The target was a Uma2 family endonuclease from Acidobacteriota, possibly a single domain of it: MGATTKLNFEEFWRLRDAAQDSARYELDEGELLLTPSPAPRHNIVRYRLRRALTDFVQAYHLGLVLDETDFRLSENTVRKPDLAFIARERMKGFDPDRSPIECAPSLAVEVISPTNLAQDTLKKVHQYMAAGCQSVWLAYPALRLIEIHDAAGVREIAEPQSLIEERLFPGLKFSLLLTALFDDNPER

The starting design was a 64-residue minibinder: GIEKYGVNFDRLLRLVEESEASEEDKENARSLFREFERLVEEGRDEEAQKVAIQFLVAFVRLFR

Predicted structure:
């Protein structure tokens, strides 16, 4: 028996089941991560993104948008992105009562706080992409920009531009104005 | 405070006491939680988070 701080998936999931709380647990290649509750700005930006994505996805019957849902990306990696989109064609055999979801989402969205380390963020992107995620969006409220990672590379979109997404939704065009996303007025 | 982590520490500590683990293993978990509380009280957030994780790992290992 060795003294180790790493957990396998069964240990991680047993913790989650026993705690029955709202804590933000992730498993990063066996390393347990615990993130404090985010600031309201993080939640405002997440809600605005979710609203825009959900409206679009539902209007065209493209699949499912989920928030704060656990995805098992590999044997000992479980991530909980701020938002996820699962394309309809990936939903064969999907069980809404079973957690975690045992595959990568089509899109993962992370809203980044100023205290997040860049190397941790890039590691998440790699893990999502390696597991089969088609795109990862990194929203930076403090910088008022979004980075989009996909097979074509990395795009940076900042105010006053709109995020235009055509690759993730073939034949369709998702559009989101960044001045609206990052508007300082919380009532908008 | 400790509530910013969202962890139900009261429930986990109750489960520690109710477990069939040795008194030595239970005291290890209790000690980690007390250290976590002290670090939070002193405003040492990065250290507190590390110790909270150690407590959670120790907790899970009581039930192997």

The site on the target combined a helical stretch (E11, L15, A18, A19), a largely hydrophobic strand surface (Y25, L32, L34), and loops near the N-terminus, at Q20 to A23 and around S37. The binder's N-terminal loop made backbone hydrogen bonds to target A23 and S37, its first helix lay against target A18 to Q20, and its third helix covered target L15, L32 and L34. All structures and effects described here were computed by a prediction model, not measured, and real binding may differ.

## Design 1: G6Q and R61L

Swapping G6Q in the N-terminal loop and R61L in the third helix was predicted to improve binding. Binder Q6 kept the glycine's backbone hydrogen bond to target A23, and its amide side chain reached target S22 and S37. Binder R61 had formed a salt bridge with target E11 and hydrogen bonds to the backbone of T4 and K6, whereas L61 simply rested against target T5. The added loop bonds may have helped, but either swap could have been responsible. This design became the current lead.

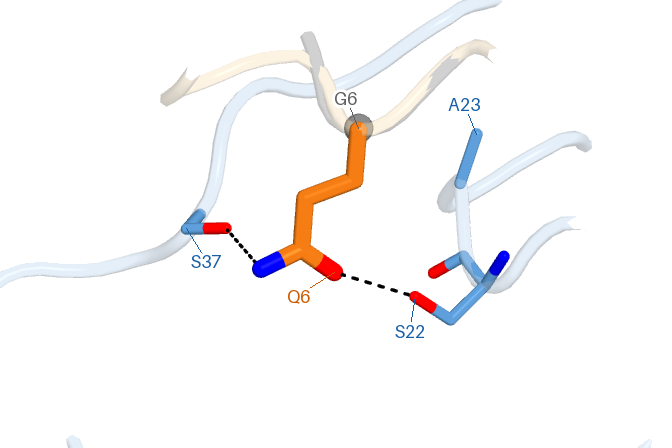
G6Q with target S22, A23 and S37; in the close-ups, old side chains are gray, new ones orange and target residues blue. Here and below, any dashes link polar atoms that lie close in one sampled model; the text counts only contacts that most of the models share.

## Design 2: V7N and I53K

With V7N in the loop and I53K in the third helix, computed binding went down sharply. Binder V7 had nestled against target A23, Y25 and L34, but N7 found no lasting partner. K53 traded isoleucine's hydrophobic contact with target L32 and L34 for a salt bridge to E31 and a bond to the L32 backbone. Binder K4 also lost hold of target P36 and S37. The new polar bonds apparently could not make up for uncovering the greasy strand surface.

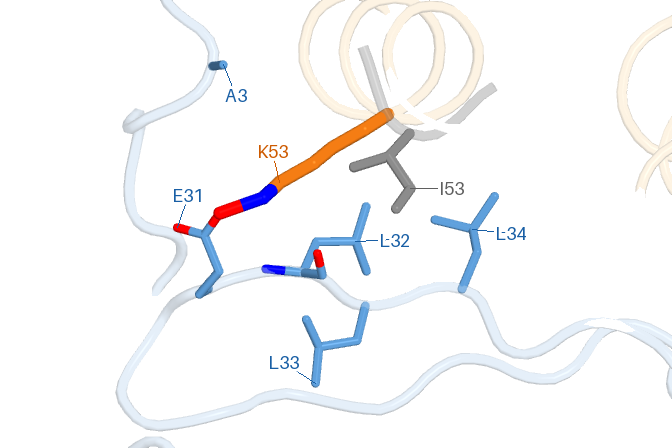
I53K with target A3 and E31 to L34.

## Design 3: A52R and R64E

A52R in the third helix and R64E at the C-terminus were predicted to impair binding severely. Binder A52 had only grazed target L34, while R52 formed a salt bridge with D21 and hydrogen bonds to Y25 and the A19 backbone. E64 gave up arginine's links to target E11 and the K6 backbone, and merely brushed R14. The binder shifted, and its K4 left target P36 and S37. The bulky R52 may have gained its bonds at the expense of the overall fit.

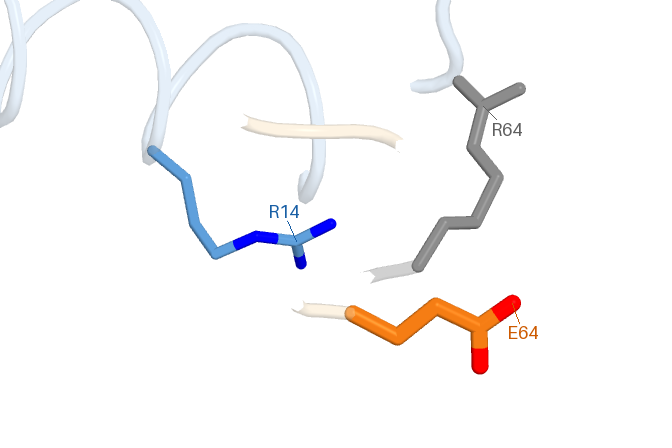
R64E near target R14, with the old binder superimposed on the new pose.

## Design 4: R11L and L56K

Combining R11L in the first helix with L56K in the third gave a large predicted loss. The binder could not be placed reliably, so the new contacts were unknown. Binder R11 had bonded to the backbone of target A18, which a leucine side chain cannot do. L56 had sat among target L15, Y25 and L32, where a lysine's charge would probably be costly to bury.

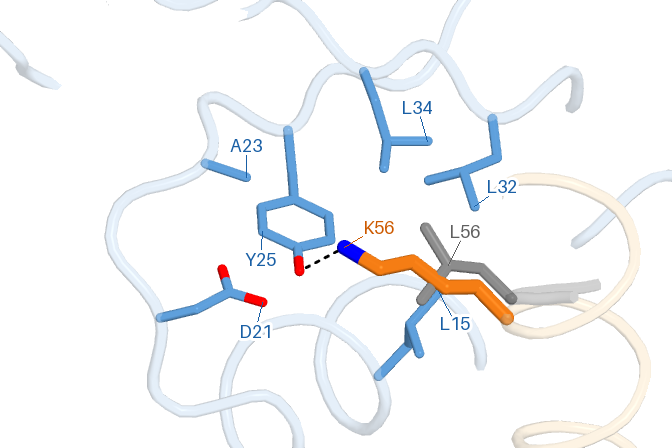
L56K with target L15, D21, A23, Y25, L32 and L34.

## Design 5: R11E and R64E

The charge reversals R11E and R64E were predicted to diminish binding greatly. Binder E11 lost arginine's bond to the target A18 backbone and its contact with Q20. Binder E64 again lost the links to target K6 and E11. Glutamate cannot donate a hydrogen bond to a backbone carbonyl, and the acidic target residues nearby, E11 and D21, may have repelled the new charges.

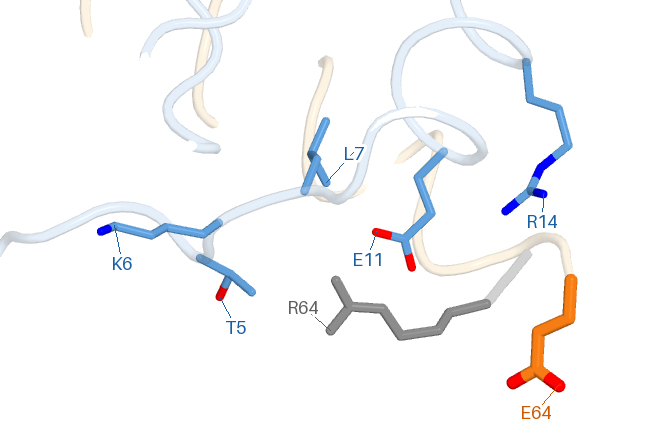
R64E with target T5, K6, L7, E11 and R14.

## Design 6: F9W and Q49N

F9W in the first helix and Q49N in the third were predicted to be beneficial. Binder F9 had made no persistent target contact, and the larger W9 just reached target L34. N49 kept glutamine's hydrogen bond to the L34 backbone with a shorter side chain, which may have less freedom to lose on binding. Some contacts disappeared, including binder Q6 to target S22, so the contacts did not readily explain the gain. This became the current lead, carrying G6Q, F9W, Q49N and R61L.

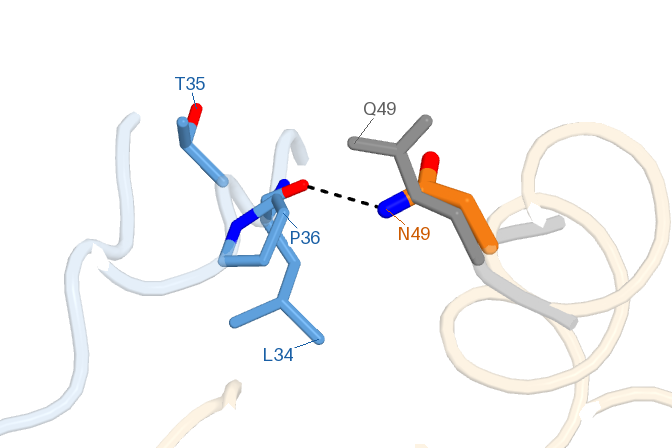
Q49N with target L34, T35 and P36.

## Design 7: Q6L and F59H

Computed binding fell steeply with Q6L in the loop and F59H in the third helix. Binder L6 kept the backbone bond to target A23 and leaned on S22, but could not bond to S37. F59 had covered target L15 and A18, while the smaller, more polar H59 made no stable contact. Binder L15 also left target A18, and binder R64 lost its salt bridge, suggesting a looser fit along the target helix.

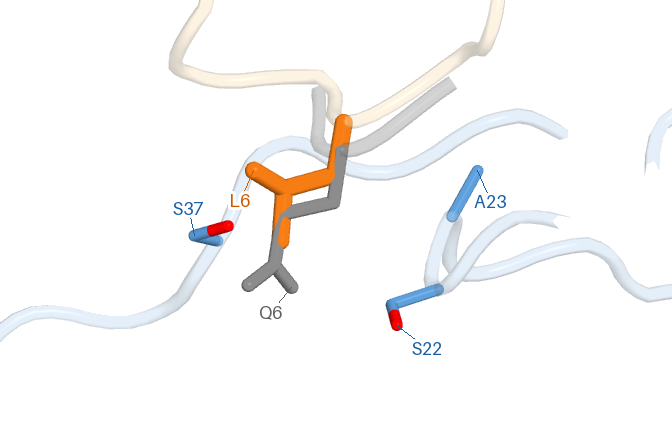
Q6L with target S22, A23 and S37.

## Design 8: V7T and L56F

The pair V7T and L56F was predicted to be strongly deleterious. No trustworthy binding mode emerged. Binder V7 and L56 had both lain against target Y25 and its hydrophobic neighbors. Threonine keeps valine's shape but adds a hydroxyl that needs a partner, and phenylalanine may have been too bulky for leucine's space.

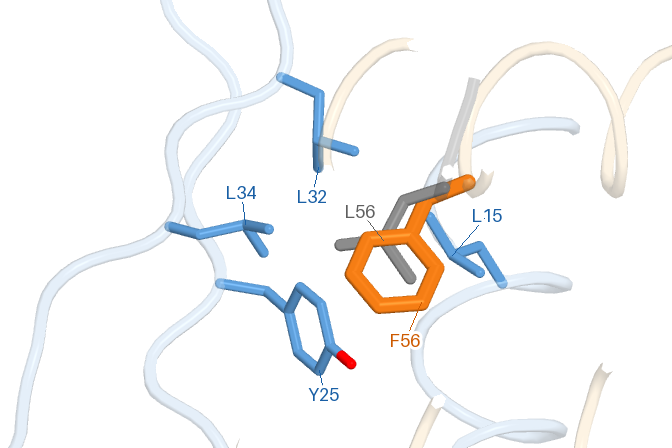
L56F with target L15, Y25, L32 and L34.

## Design 9: V7I and R11E

V7I together with R11E was predicted to impair binding markedly. Binder I7 met target A23, Y25 and L34 just as valine had. Binder E11, however, lost arginine's bond to the target A18 backbone and its contacts with A19 and Q20. This pointed toward R11E, although the larger isoleucine might also have strained the fit.

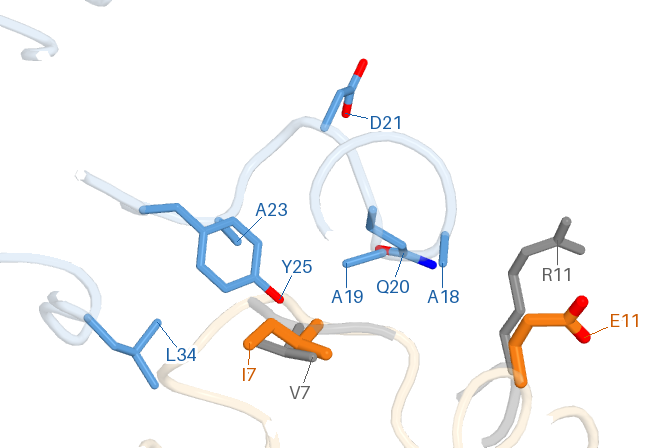
V7I and R11E with target A18 to D21, A23, Y25 and L34.

## Design 10: L12S and R64M

A large predicted loss followed L12S in the first helix and R64M at the C-terminus. The modelled placement was too uncertain to show contacts. Serine is too small and polar to cover target A19 as binder L12 had, and it may also have weakened the binder's helix. Methionine could not supply R64's salt bridge to target E11.

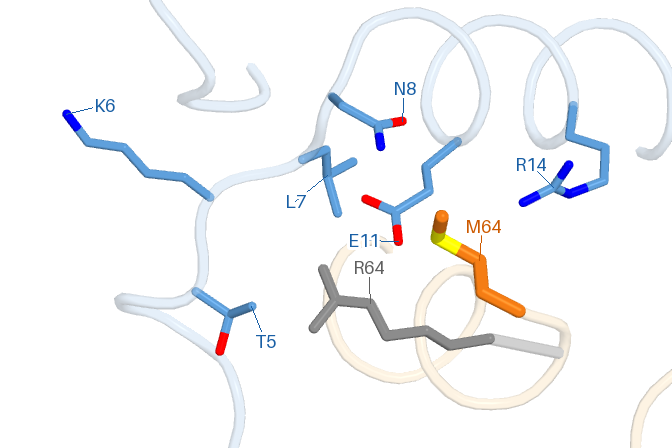
R64M, superimposed on the earlier design's pose, with target T5 to N8, E11 and R14.

## Design 11: Y5D and Q54I

Y5D in the loop and Q54I in the third helix were predicted to diminish binding substantially. Binder Y5 had lain against target L34 and P36, and Q54 against target A3, but neither replacement held a contact. Binder K4 also came away from target P36 and S37. The aromatic ring may have been holding this end of the loop in place, a job for which a small, charged aspartate is poorly suited.

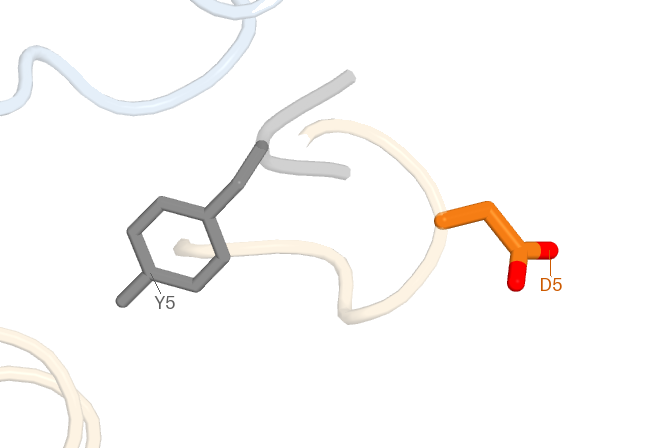
Y5D, with the old binder superimposed on the new pose and no target residue near enough to draw.

## Design 12: V7F and L61F

With phenylalanines introduced by V7F and L61F, computed binding went far down. Binder F7 retained target L34 but lost A23 and Y25. F61 lost leucine's contact with target T5, which binder V57 picked up. Greater hydrophobic bulk thus brought no closer fit at either position, perhaps because the rigid rings could not settle where the smaller side chains had.

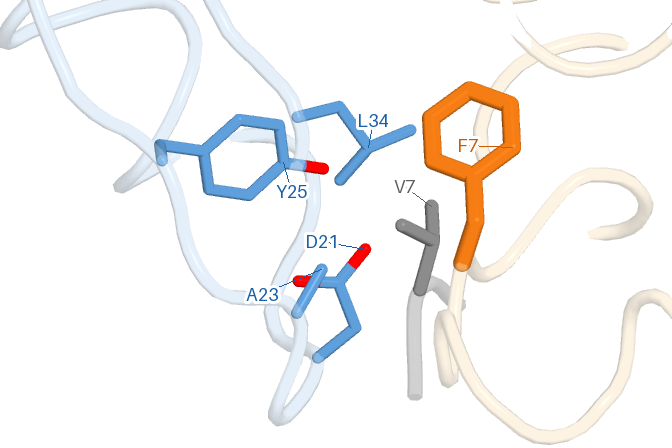
V7F with target D21, A23, Y25 and L34.

## Design 13: L61M and R64Q

L61M and R64Q, at the binder's C-terminal end, were predicted to be roughly neutral. Binder M61 replaced leucine's contact with target T5 by glancing contacts with T5, K6, L7 and E11. Q64 lost the links to target K6 and E11 and only skimmed R14. The salt bridge therefore seemed dispensable, at least alongside M61, so its loss alone probably did not explain designs 3, 5 and 10. The current lead was kept.

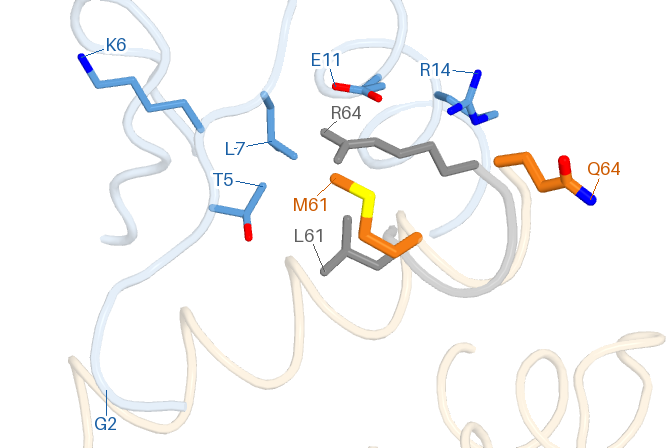
R64Q and L61M with target G2, T5, K6, L7, E11 and R14.

## Design 14: Q6G and V7I

The loop swaps Q6G and V7I were predicted to impair binding. Binder G6 made backbone bonds to target S22 and A23 but lost the S37 bond. I7 kept only target L34, unlike in design 9, perhaps because glycine loosened the loop. The loss was milder than in that design, which shared V7I, suggesting that R11E cost more than Q6G.

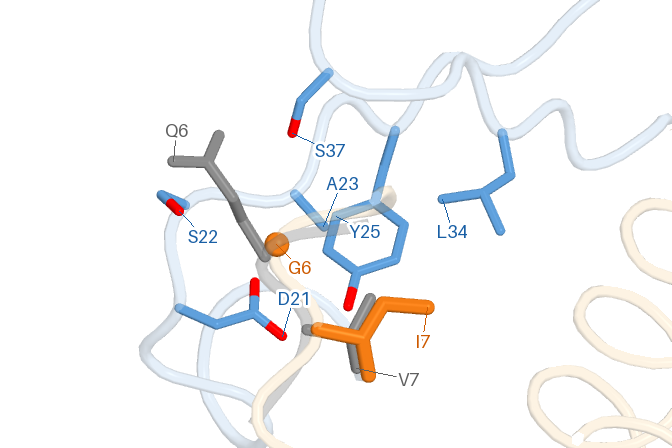
V7I and Q6G with target D21, S22, A23, Y25, L34 and S37.

## Design 15: V60R and R64W

V60R in the third helix and R64W at the C-terminus brought a heavy predicted loss. Binder R60 took over R64's bonds to target E11 and the K6 backbone, while W64 lay against target R14. However, R60 lost valine's contact with target L15, and binder F59 left target A18. Moving the salt bridge into a hydrophobic position may have disturbed the more valuable packing around it.

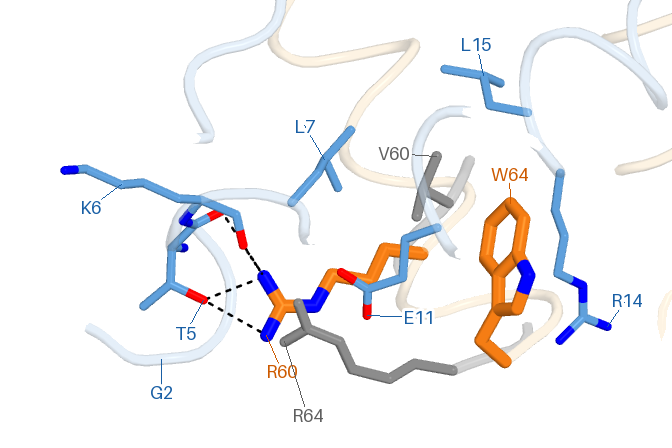
V60R and R64W with target G2, T5, K6, L7, E11, R14 and L15.

## The final design

Design 6 was the best overall, with G6Q, F9W, Q49N and R61L. Its interface was modelled with confidence, and it was predicted to bind far better than the start: GIEKYQVNWDRLLRLVEESEASEEDKENARSLFREFERLVEEGRDEEANKVAIQFLVAFVLLFR

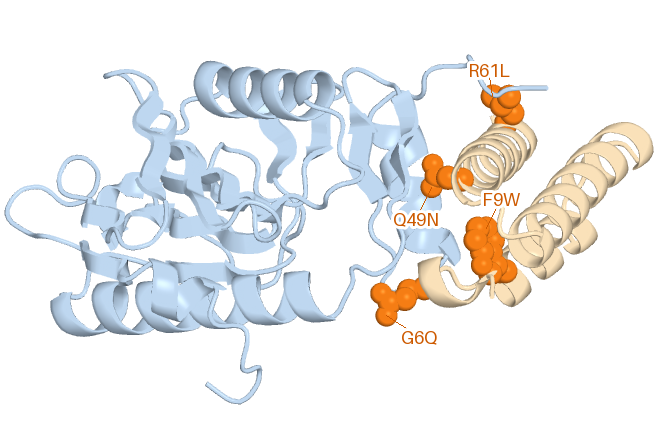
The final complex, with the target pale blue, the binder pale orange and the side chains that differ from the start as orange spheres.

## What this target wants

Since the swaps came in pairs, the preferences at individual positions remained inferences. The predictions favored hydrophobic side chains of closely matched size over target L15, Y25, L32 and L34, supplied by binder V7, I53, L56, F59 and V60. They also favored an aromatic Y5 against target L34 and P36, and L12 against target A19.

Around this center, they favored binder R11 bonding to the target A18 backbone, Q6 reaching target S37, and N49, in company with W9, bonding to the target L34 backbone. The best design also kept the binder loop's backbone bonds to target A23 and S37. The C-terminal end appeared more forgiving, with L61 and R64 or M61 and Q64 predicted to serve about equally.

The predictions disfavored designs with charged or polar residues in the hydrophobic center, larger side chains at binder 7, 52 or 56, or acidic residues at binder 5, 11 or 64. New salt bridges never accompanied a predicted gain when the existing packing was disturbed.